The target is a DUF3349 domain-containing protein from Pseudomonadaceae.

Target sequence: MTTPAELHESLLDTFNMLNKAYPDGINERDYFPILALLYEFFSDRNLANLISNITKKDPDLVLNDIYASVSTKKPSDTEIQSIKTHLNKYDFSSICTDD

Starting binder sequence: EEEDEEERERRRRIVRELLDYQFVRPPRSGPLGKLLKILKRLQFKAALGEDFDEEDLEELREAYKEYAKDNEELGEEVLEEIIIELRRRRDRRR

Here is the predicted structure of the unmutated complex.
Amino acid sequence: MTTPAELHESLLDTFNMLNKAYPDGINERDYFPILALLYEFFSDRNLANLISNITKKDPDLVLNDIYASVSTKKPSDTEIQSIKTHLNKYDFSSICTDD
Amino acid sequence: EEEDEEERERRRRIVRELLDYQFVRPPRSGPLGKLLKILKRLQFKAALGEDFDEEDLEELREAYKEYAKDNEELGEEVLEEIIIELRRRRDRRR
């Protein structure tokens, strides 16, 4: 069940992108690389709320996972680049990184 | 006297907005960008239960001073409340 209306307006484009890229939900392999990739583009709480709405995990649990993704469970640069390449097929660069 | 409670609540709201801002892409540069970057690093340290060293706090103070220069609503009390909140978050992690 999806609740885009409960999510802050500023997050809707990213929410839709992630759902298109992961229509069956974010799998266990890609979870931490996604968190690590997105970390720099959102406040910690914003990212936690976004991922909570996609995964249905408690936002405080997601927040802990976010911090782990850039420390104790930090993926390799190769794993992070692989996720970036995948999400670019769904407009990641236009939505999140447009300089 | 009458600014005591309302002014404190306003300052706490400003602190929450700086720590937990809602916009998607924070500014990367300028005074606000520098401030948000330092706050993000300190929030990470707080989540690990780590102390803030003198260099971290000095960097925060300098970035805050620059940002507050053009914002008369941002005084030293807001900075102190930022530091108090960061320490509170750290203490929850033991």

All structures and outcomes here come from computed predictions, not from measurements.

In the starting design, which serves as the parent, the backbone of binder loop residue Phe23 hydrogen-bonds to target Asn46, while Phe44 in helix 2 rests against target Tyr67, Val70 and Ser71. What does Phe23→Ala/Phe44→Ile do?

Prediction: The candidate ranks lower, and the parent stays. No reliable placement on the target emerges. Losing the broad ring at position 44 may cost packing, although the two mutations cannot be judged separately.

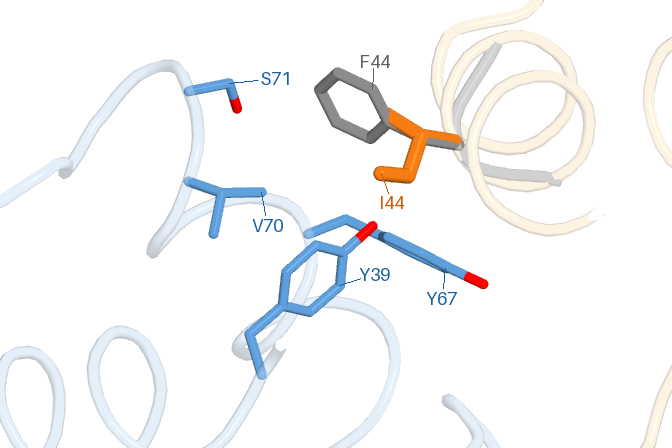
Phe44→Ile is overlaid on the parent's pose near target Tyr67, Val70 and Ser71, with the old side chain gray, the new one orange and target residues blue. Only one of the repeated predictions is pictured each time, with dashes for its possible hydrogen bonds; the text goes by what most predictions agree on, which may be fewer bonds.

Binder Ala47 in helix 2 touches target Tyr67, and binder Arg93 in helix 4 hydrogen-bonds to target Asn64. How does Ala47→Phe/Arg93→Met compare with the parent?

Prediction: Predicted binding is improved, and this candidate becomes the parent. Phe47 lies against target Leu63, Asn64 and Tyr67, whereas Met93 makes no lasting contact. Binder Tyr21 gains a hydrogen bond to the target's Phe42 backbone, and binder Val24 loses contact with target Ser10. The new ring probably covers helical surface that alanine cannot reach, though neither mutation is tested alone.

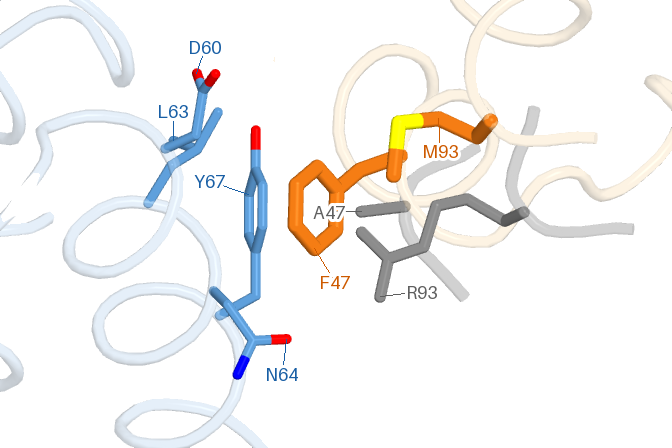
Ala47→Phe/Arg93→Met is shown with target Asp60, Leu63, Asn64 and Tyr67.

Binder loop residue Tyr21 nestles against target Phe42 and Ser43 and hydrogen-bonds to their backbone, while its own backbone bonds to target Ser43 and Asn46. Binder Phe44 contacts target Tyr67 and Ser71. What follows from Tyr21→Gln/Phe44→Arg?

Prediction: The pair is expected to hurt and is not kept. Gln21 shifts to target Ser43 and Asp44, bonding to the backbone of Asp44 and Arg45, and Arg44 retains only target Tyr67. Nearby loop contacts rearrange, with binder Val24 leaving target Phe42 for His8 and Leu11. Flexible polar side chains may seat the binder less well than the two rings.

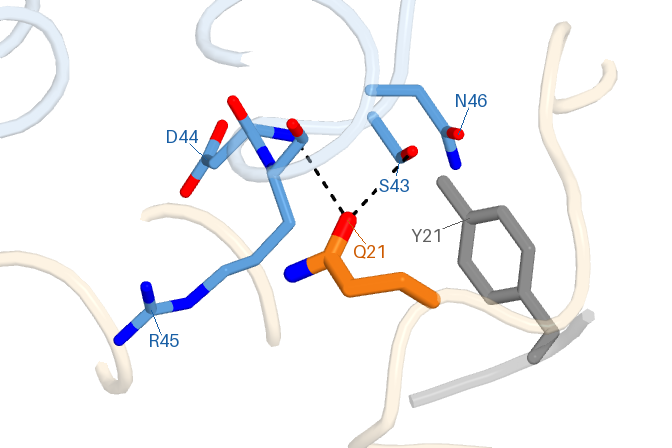
Tyr21→Gln appears near target Ser43, Asp44 and Arg45, with the parent overlaid on the new pose.

With binder Tyr21 still on target Phe42 and Ser43, and binder Phe44 on target Tyr67 and Ser71, how does Tyr21→Phe/Phe44→Gln fare?

Prediction: Predicted binding is much weaker, and the bound arrangement is uncertain. Phenylalanine lacks the hydroxyl that tyrosine offers the target backbone, while glutamine replaces an aromatic face with a polar amide. Either loss could be responsible.

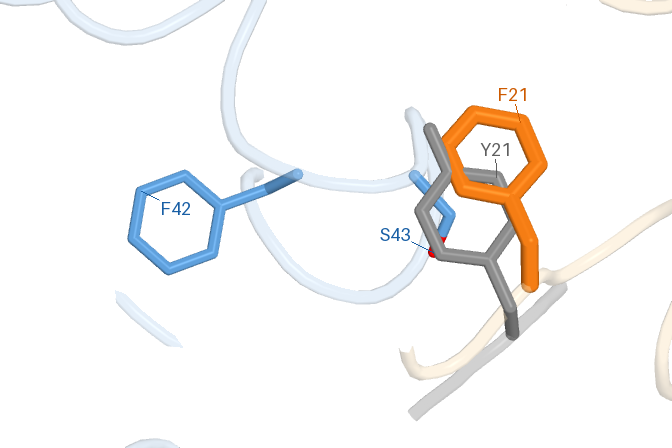
Tyr21→Phe is overlaid on the parent's pose beside target Phe42 and Ser43.

In the binder's loop, Phe23 only grazes target Ser10, Phe41 and Asn46. Binder Arg25 pairs backbone to backbone with target Phe41, hydrogen-bonds to the backbone of target Ser94, Ile95 and Asp98, and touches Cys96 and Asp98. What is the effect of Phe23→Tyr/Arg25→Thr?

Prediction: These mutations are predicted to boost binding greatly, and both pass into the new parent. Tyr23 remains peripheral. Thr25 keeps the backbone pairing, fits against target Phe41 and Thr97, and hydrogen-bonds to the Thr97 backbone. Binder Gln22 adds a hydrogen bond to target His8 and contact with Asn46, while binder Arg28 gains packing against target Glu40. Compact, polar threonine may let the loop settle more closely, but Tyr23 could also contribute.

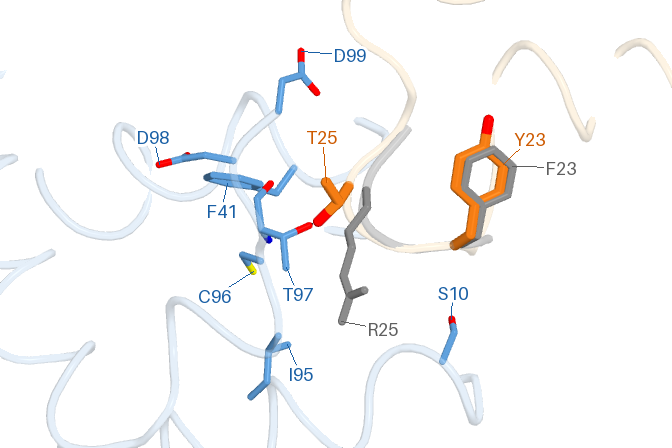
Phe23→Tyr/Arg25→Thr is shown with target Ser10, Phe41 and Ile95 through Asp99.

Binder loop residue Arg28 forms salt bridges with target Glu40 and Asp98 and also touches Phe41 and Asp99. Binder Lys40 in helix 2 pairs with target Asp44, leans on Tyr39 and hydrogen-bonds to the backbone of Tyr39 and Phe42. Where does Arg28→Gln/Lys40→Arg rank?

Prediction: It ranks far lower, with no dependable model of the complex, so the parent is retained. Neutral glutamine cannot form salt bridges. Arginine preserves the charge at position 40, but its broader tip may not fit where lysine's does.

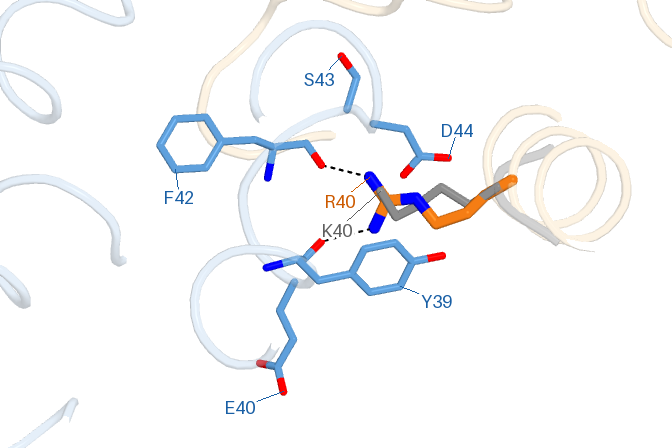
Lys40→Arg is shown among target Tyr39, Phe42 and Asp44.

Leu19 in the binder's helix 1 just brushes target Ser43, while binder Arg28 bridges target Glu40 and Asp98. What happens with Leu19→Asp/Arg28→Trp?

Prediction: Predicted binding is sharply reduced, and new contacts cannot be assigned. A plausible cause is that tryptophan brings bulk but no positive charge to an acidic patch. The share due to Asp19 is unknown.

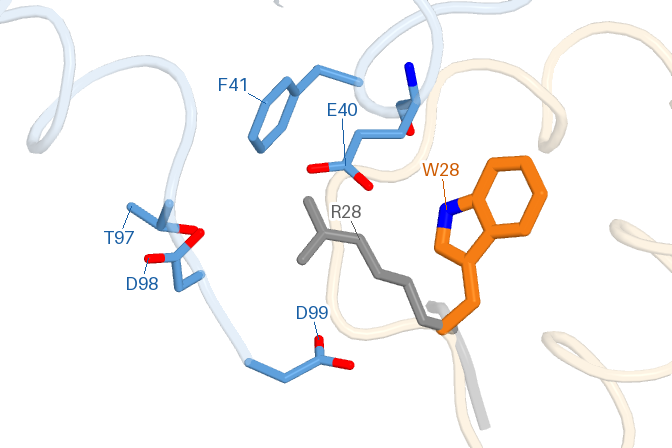
Arg28→Trp is overlaid on the parent's pose near target Glu40, Phe41, Asp98 and Asp99.

Binder loop residue Pro26 sits against target Phe41, and binder Phe44 against target Tyr67 and Ser71. What should be expected of Pro26→Lys/Phe44→Pro?

Prediction: This combination is expected to hurt considerably, and the binder finds no clear position. Removing proline may loosen the loop. Adding it to helix 2 removes an aromatic contact and may distort the helix, since proline has no backbone NH to donate a hydrogen bond.

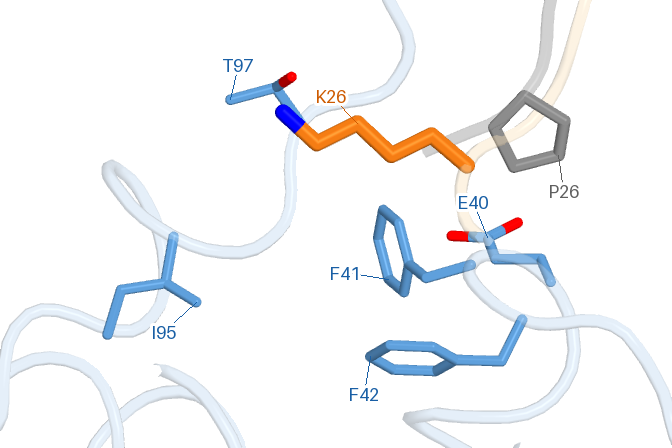
Pro26→Lys is shown with target Glu40, Phe41, Ile95 and Thr97.

In the binder's loop, Gln22 hydrogen-bonds to target His8, contacts His8 and Asn46, and bonds through its backbone to target Ser10 and Asn46. Binder Val24 lies against target Phe42 and Cys96. How does Gln22→Ala/Val24→Phe compare?

Prediction: The candidate ranks far below the parent and yields no trustworthy bound structure. Alanine cannot make the side-chain bond to target His8, and phenylalanine may be too large for valine's space.

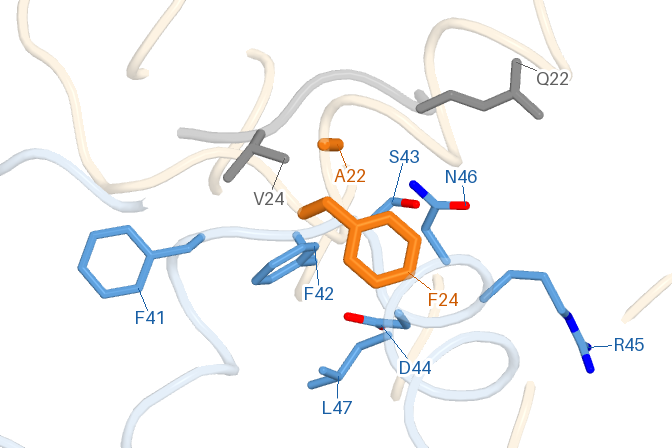
Gln22→Ala/Val24→Phe is overlaid on the parent's pose along target Phe41 through Leu47.

Binder Tyr21 bonds to the backbone of target Phe42 and Ser43, and binder Val24 meets target Phe42 and Cys96. What does Tyr21→His/Val24→Phe do?

Prediction: It is predicted to diminish binding greatly, leaving the interface unresolved. Histidine can hydrogen-bond but may lack tyrosine's reach. Phe24 is shared with the previous candidate, which is consistent with crowding but does not prove it.

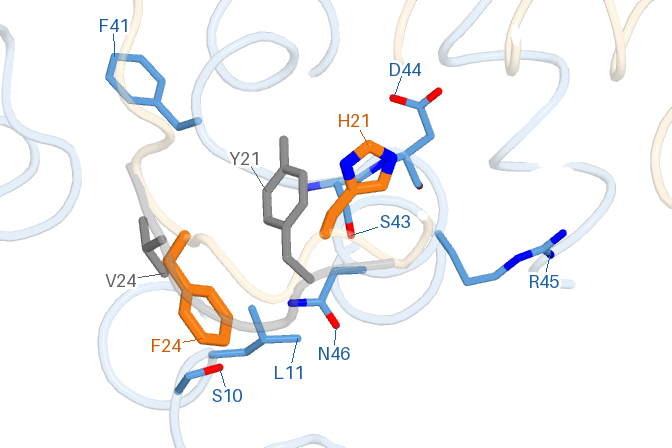
Tyr21→His/Val24→Phe is overlaid on the parent's pose near target Ser10, Leu11, Phe41 and Ser43.

On the binder's helix 2, Gln43 makes only glancing contact with target Asp44 and Tyr67, while Phe47 covers target Leu63, Asn64 and Tyr67. How does Gln43→Glu/Phe47→Tyr fare?

Prediction: Predicted binding is far weaker. Glu43 puts a negative charge close to target Asp44. Tyr47 gains a hydrogen bond to target Asn64 and keeps Tyr67 but loses Leu63. In the loop, the backbones of binder Tyr21 and Gln22 lose their bonds to target Ser43 and Asn46, respectively. Charge repulsion and lost nonpolar packing probably outweigh the added bond.

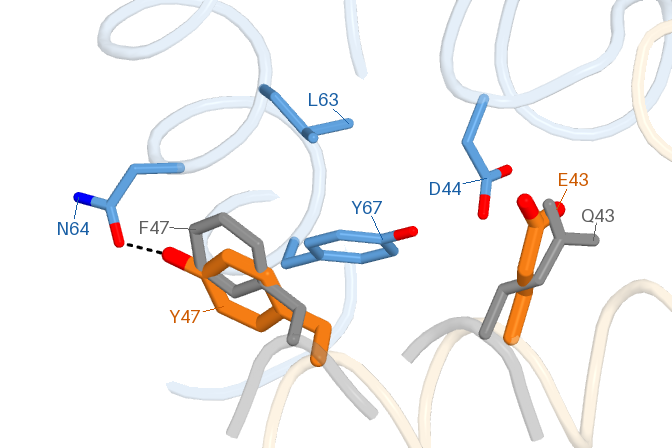
Gln43→Glu/Phe47→Tyr is shown with target Asp44, Leu63, Asn64 and Tyr67.

Binder loop residue Asp20 skims target Ser43 and Arg45, and binder Gln43 lightly touches target Asp44 and Tyr67. What results from Asp20→Gln/Gln43→Ser?

Prediction: The candidate ranks much lower and cannot be placed with confidence. Lost attraction to target Arg45 is one possibility, but such faint contacts do not explain so large a drop.

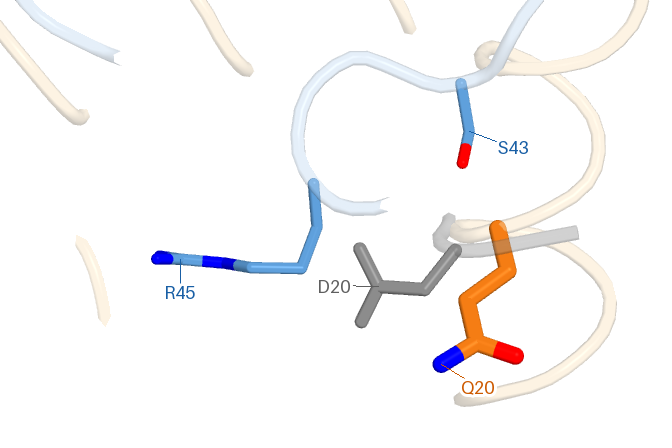
Asp20→Gln is overlaid on the parent's pose beside target Ser43 and Arg45.

Binder Gln22 hydrogen-bonds to target His8, and binder Phe44 rests on target Tyr67 and Ser71. What is the effect of Gln22→Met/Phe44→Tyr?

Prediction: Although both replacements are close in size to the originals, predicted binding is greatly reduced, with no well-defined complex. Methionine lacks glutamine's hydrogen-bonding amide, and the added hydroxyl at position 44 may be hard to accommodate.

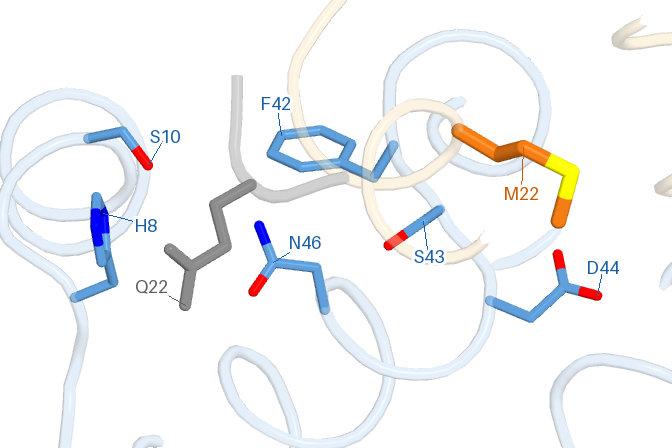
Gln22→Met is overlaid on the parent's pose near target His8, Ser10 and Asn46.

Binder Val24 contacts target Phe42 and Cys96, while binder Phe44 contacts target Tyr67 and Ser71. Where does Val24→Gly/Phe44→Pro rank?

Prediction: It ranks far lower, and its contacts are uncertain. Glycine removes a nonpolar side chain and adds flexibility, and proline may again disturb helix 2, so both parts of the interface could suffer.

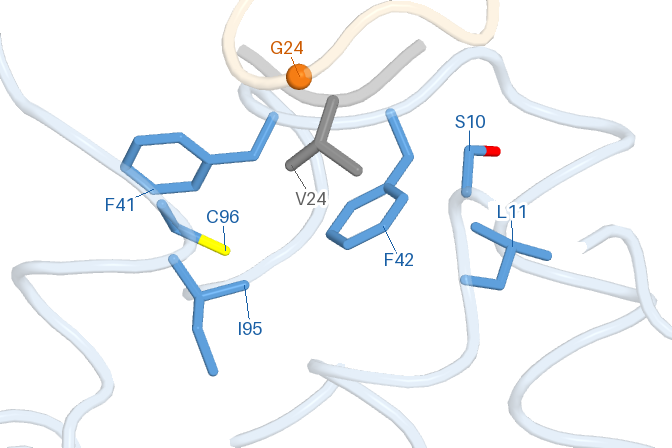
Val24→Gly is overlaid on the parent's pose among target Leu11, Phe41, Phe42 and Cys96.

Binder Tyr21 lies on target Phe42 and Ser43, and binder Arg28 pairs with target Glu40 and Asp98. What follows from Tyr21→Gly/Arg28→Glu?

Prediction: The mutations are expected to hurt substantially. Gly21 makes only backbone hydrogen bonds, to target Ser43 and Asn46, and Glu28 has no persistent contact. Binder Asp20 gains backbone bonds to the same two residues, but binder Gln22 loses its bonds to target His8, Ser10 and Asn46. Backbone bonding apparently cannot make up for the lost side chains, and the acidic patch probably repels glutamate.

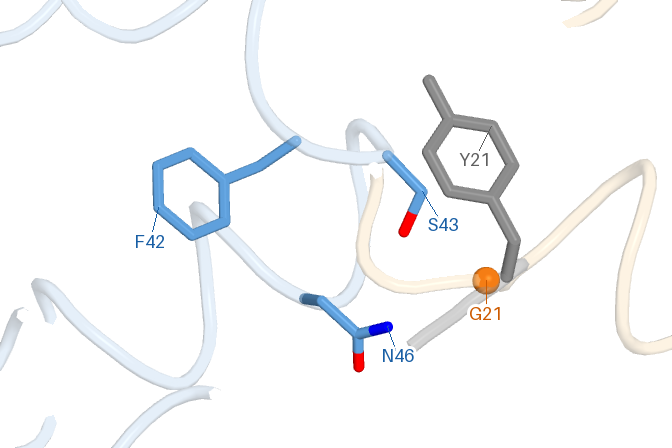
Tyr21→Gly is shown with target Phe42, Ser43 and Asn46.

Binder Lys40 engages target Asp44 and the backbone of Tyr39 and Phe42, while binder Phe47 spans target Leu63, Asn64 and Tyr67. How does Lys40→Phe/Phe47→Ile compare?

Prediction: Much weaker binding is predicted, with no settled orientation on the target. Phenylalanine can supply neither lysine's salt bridge nor its side-chain hydrogen bonds, and isoleucine probably covers less of the target helix than the ring it replaces.

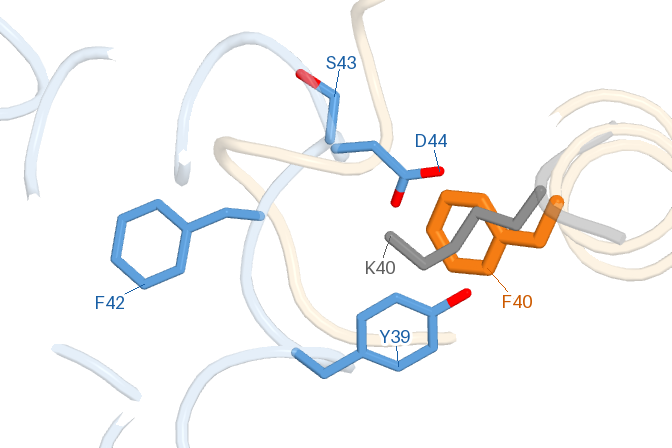
Lys40→Phe is overlaid on the parent's pose near target Tyr39, Phe42, Ser43 and Asp44.

Binder Gln22 bonds to target His8, and binder Thr25 sits against target Phe41 and Thr97, bonding to the backbone of each. What does Gln22→Leu/Thr25→Val do?

Prediction: The pair is predicted to diminish binding sharply, and no reliable interface emerges. Valine resembles threonine in shape but has no hydroxyl, and leucine has no side-chain amide. This suggests that side-chain hydrogen bonding matters at one or both positions.

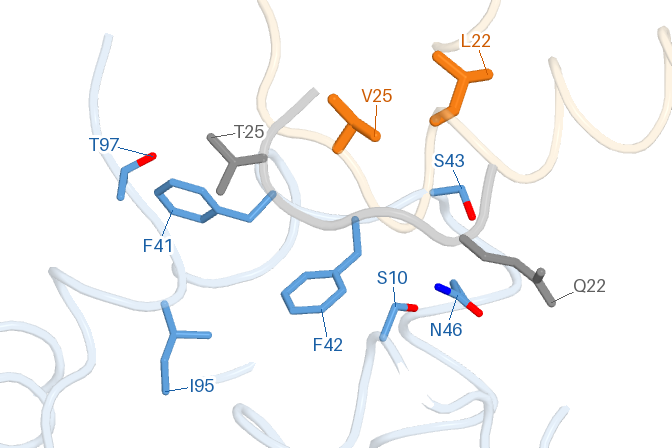
Gln22→Leu/Thr25→Val is overlaid on the parent's pose near target Ser10, Phe41, Asn46 and Thr97.

The best design overall carries Phe23→Tyr/Arg25→Thr/Ala47→Phe/Arg93→Met. It ranks far higher than the starting design, and its interface is predicted with confidence.

Final binder sequence: EEEDEEERERRRRIVRELLDYQYVTPPRSGPLGKLLKILKRLQFKAFLGEDFDEEDLEELREAYKEYAKDNEELGEEVLEEIIIELRRRRDRMR

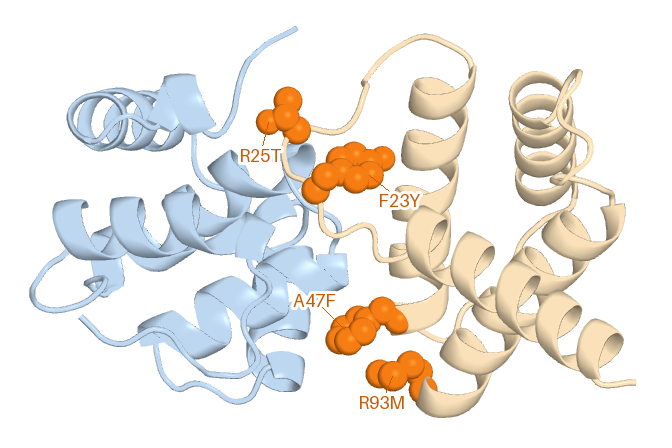
The final complex shows the target in pale blue and the binder in pale orange, with side chains that differ from the start as orange spheres.

For this target, the predictions favor a binder that combines a closely fitted loop with one face of a helix, though the paired mutations make each position's preference an inference. In the binder's loop, they favor tyrosine at 21 to bond to the backbone of target Phe42 and Ser43, and glutamine at 22 to bond to target His8. A modest nonpolar side chain, valine, suits position 24 beside target Phe42 and Cys96. Small, polar Thr25 and rigid Pro26 fit against target Phe41, and Arg28 supplies positive charge for target Glu40 and Asp98. On helix 2, the predictions favor Lys40 for target Asp44 and the nearby backbone, with phenylalanines at 44 and 47 around target Tyr67. The hydrogen bond from binder position 93 appears dispensable.

The predictions disfavor acidic side chains at binder positions 28 and 43, proline at 44, a much larger or smaller residue at 24, and loss of the hydrogen-bonding groups at 21, 22, 25 and 40. Even conservative swaps, such as arginine at 40 or tyrosine at 44 or 47, appear only in candidates that rank far lower.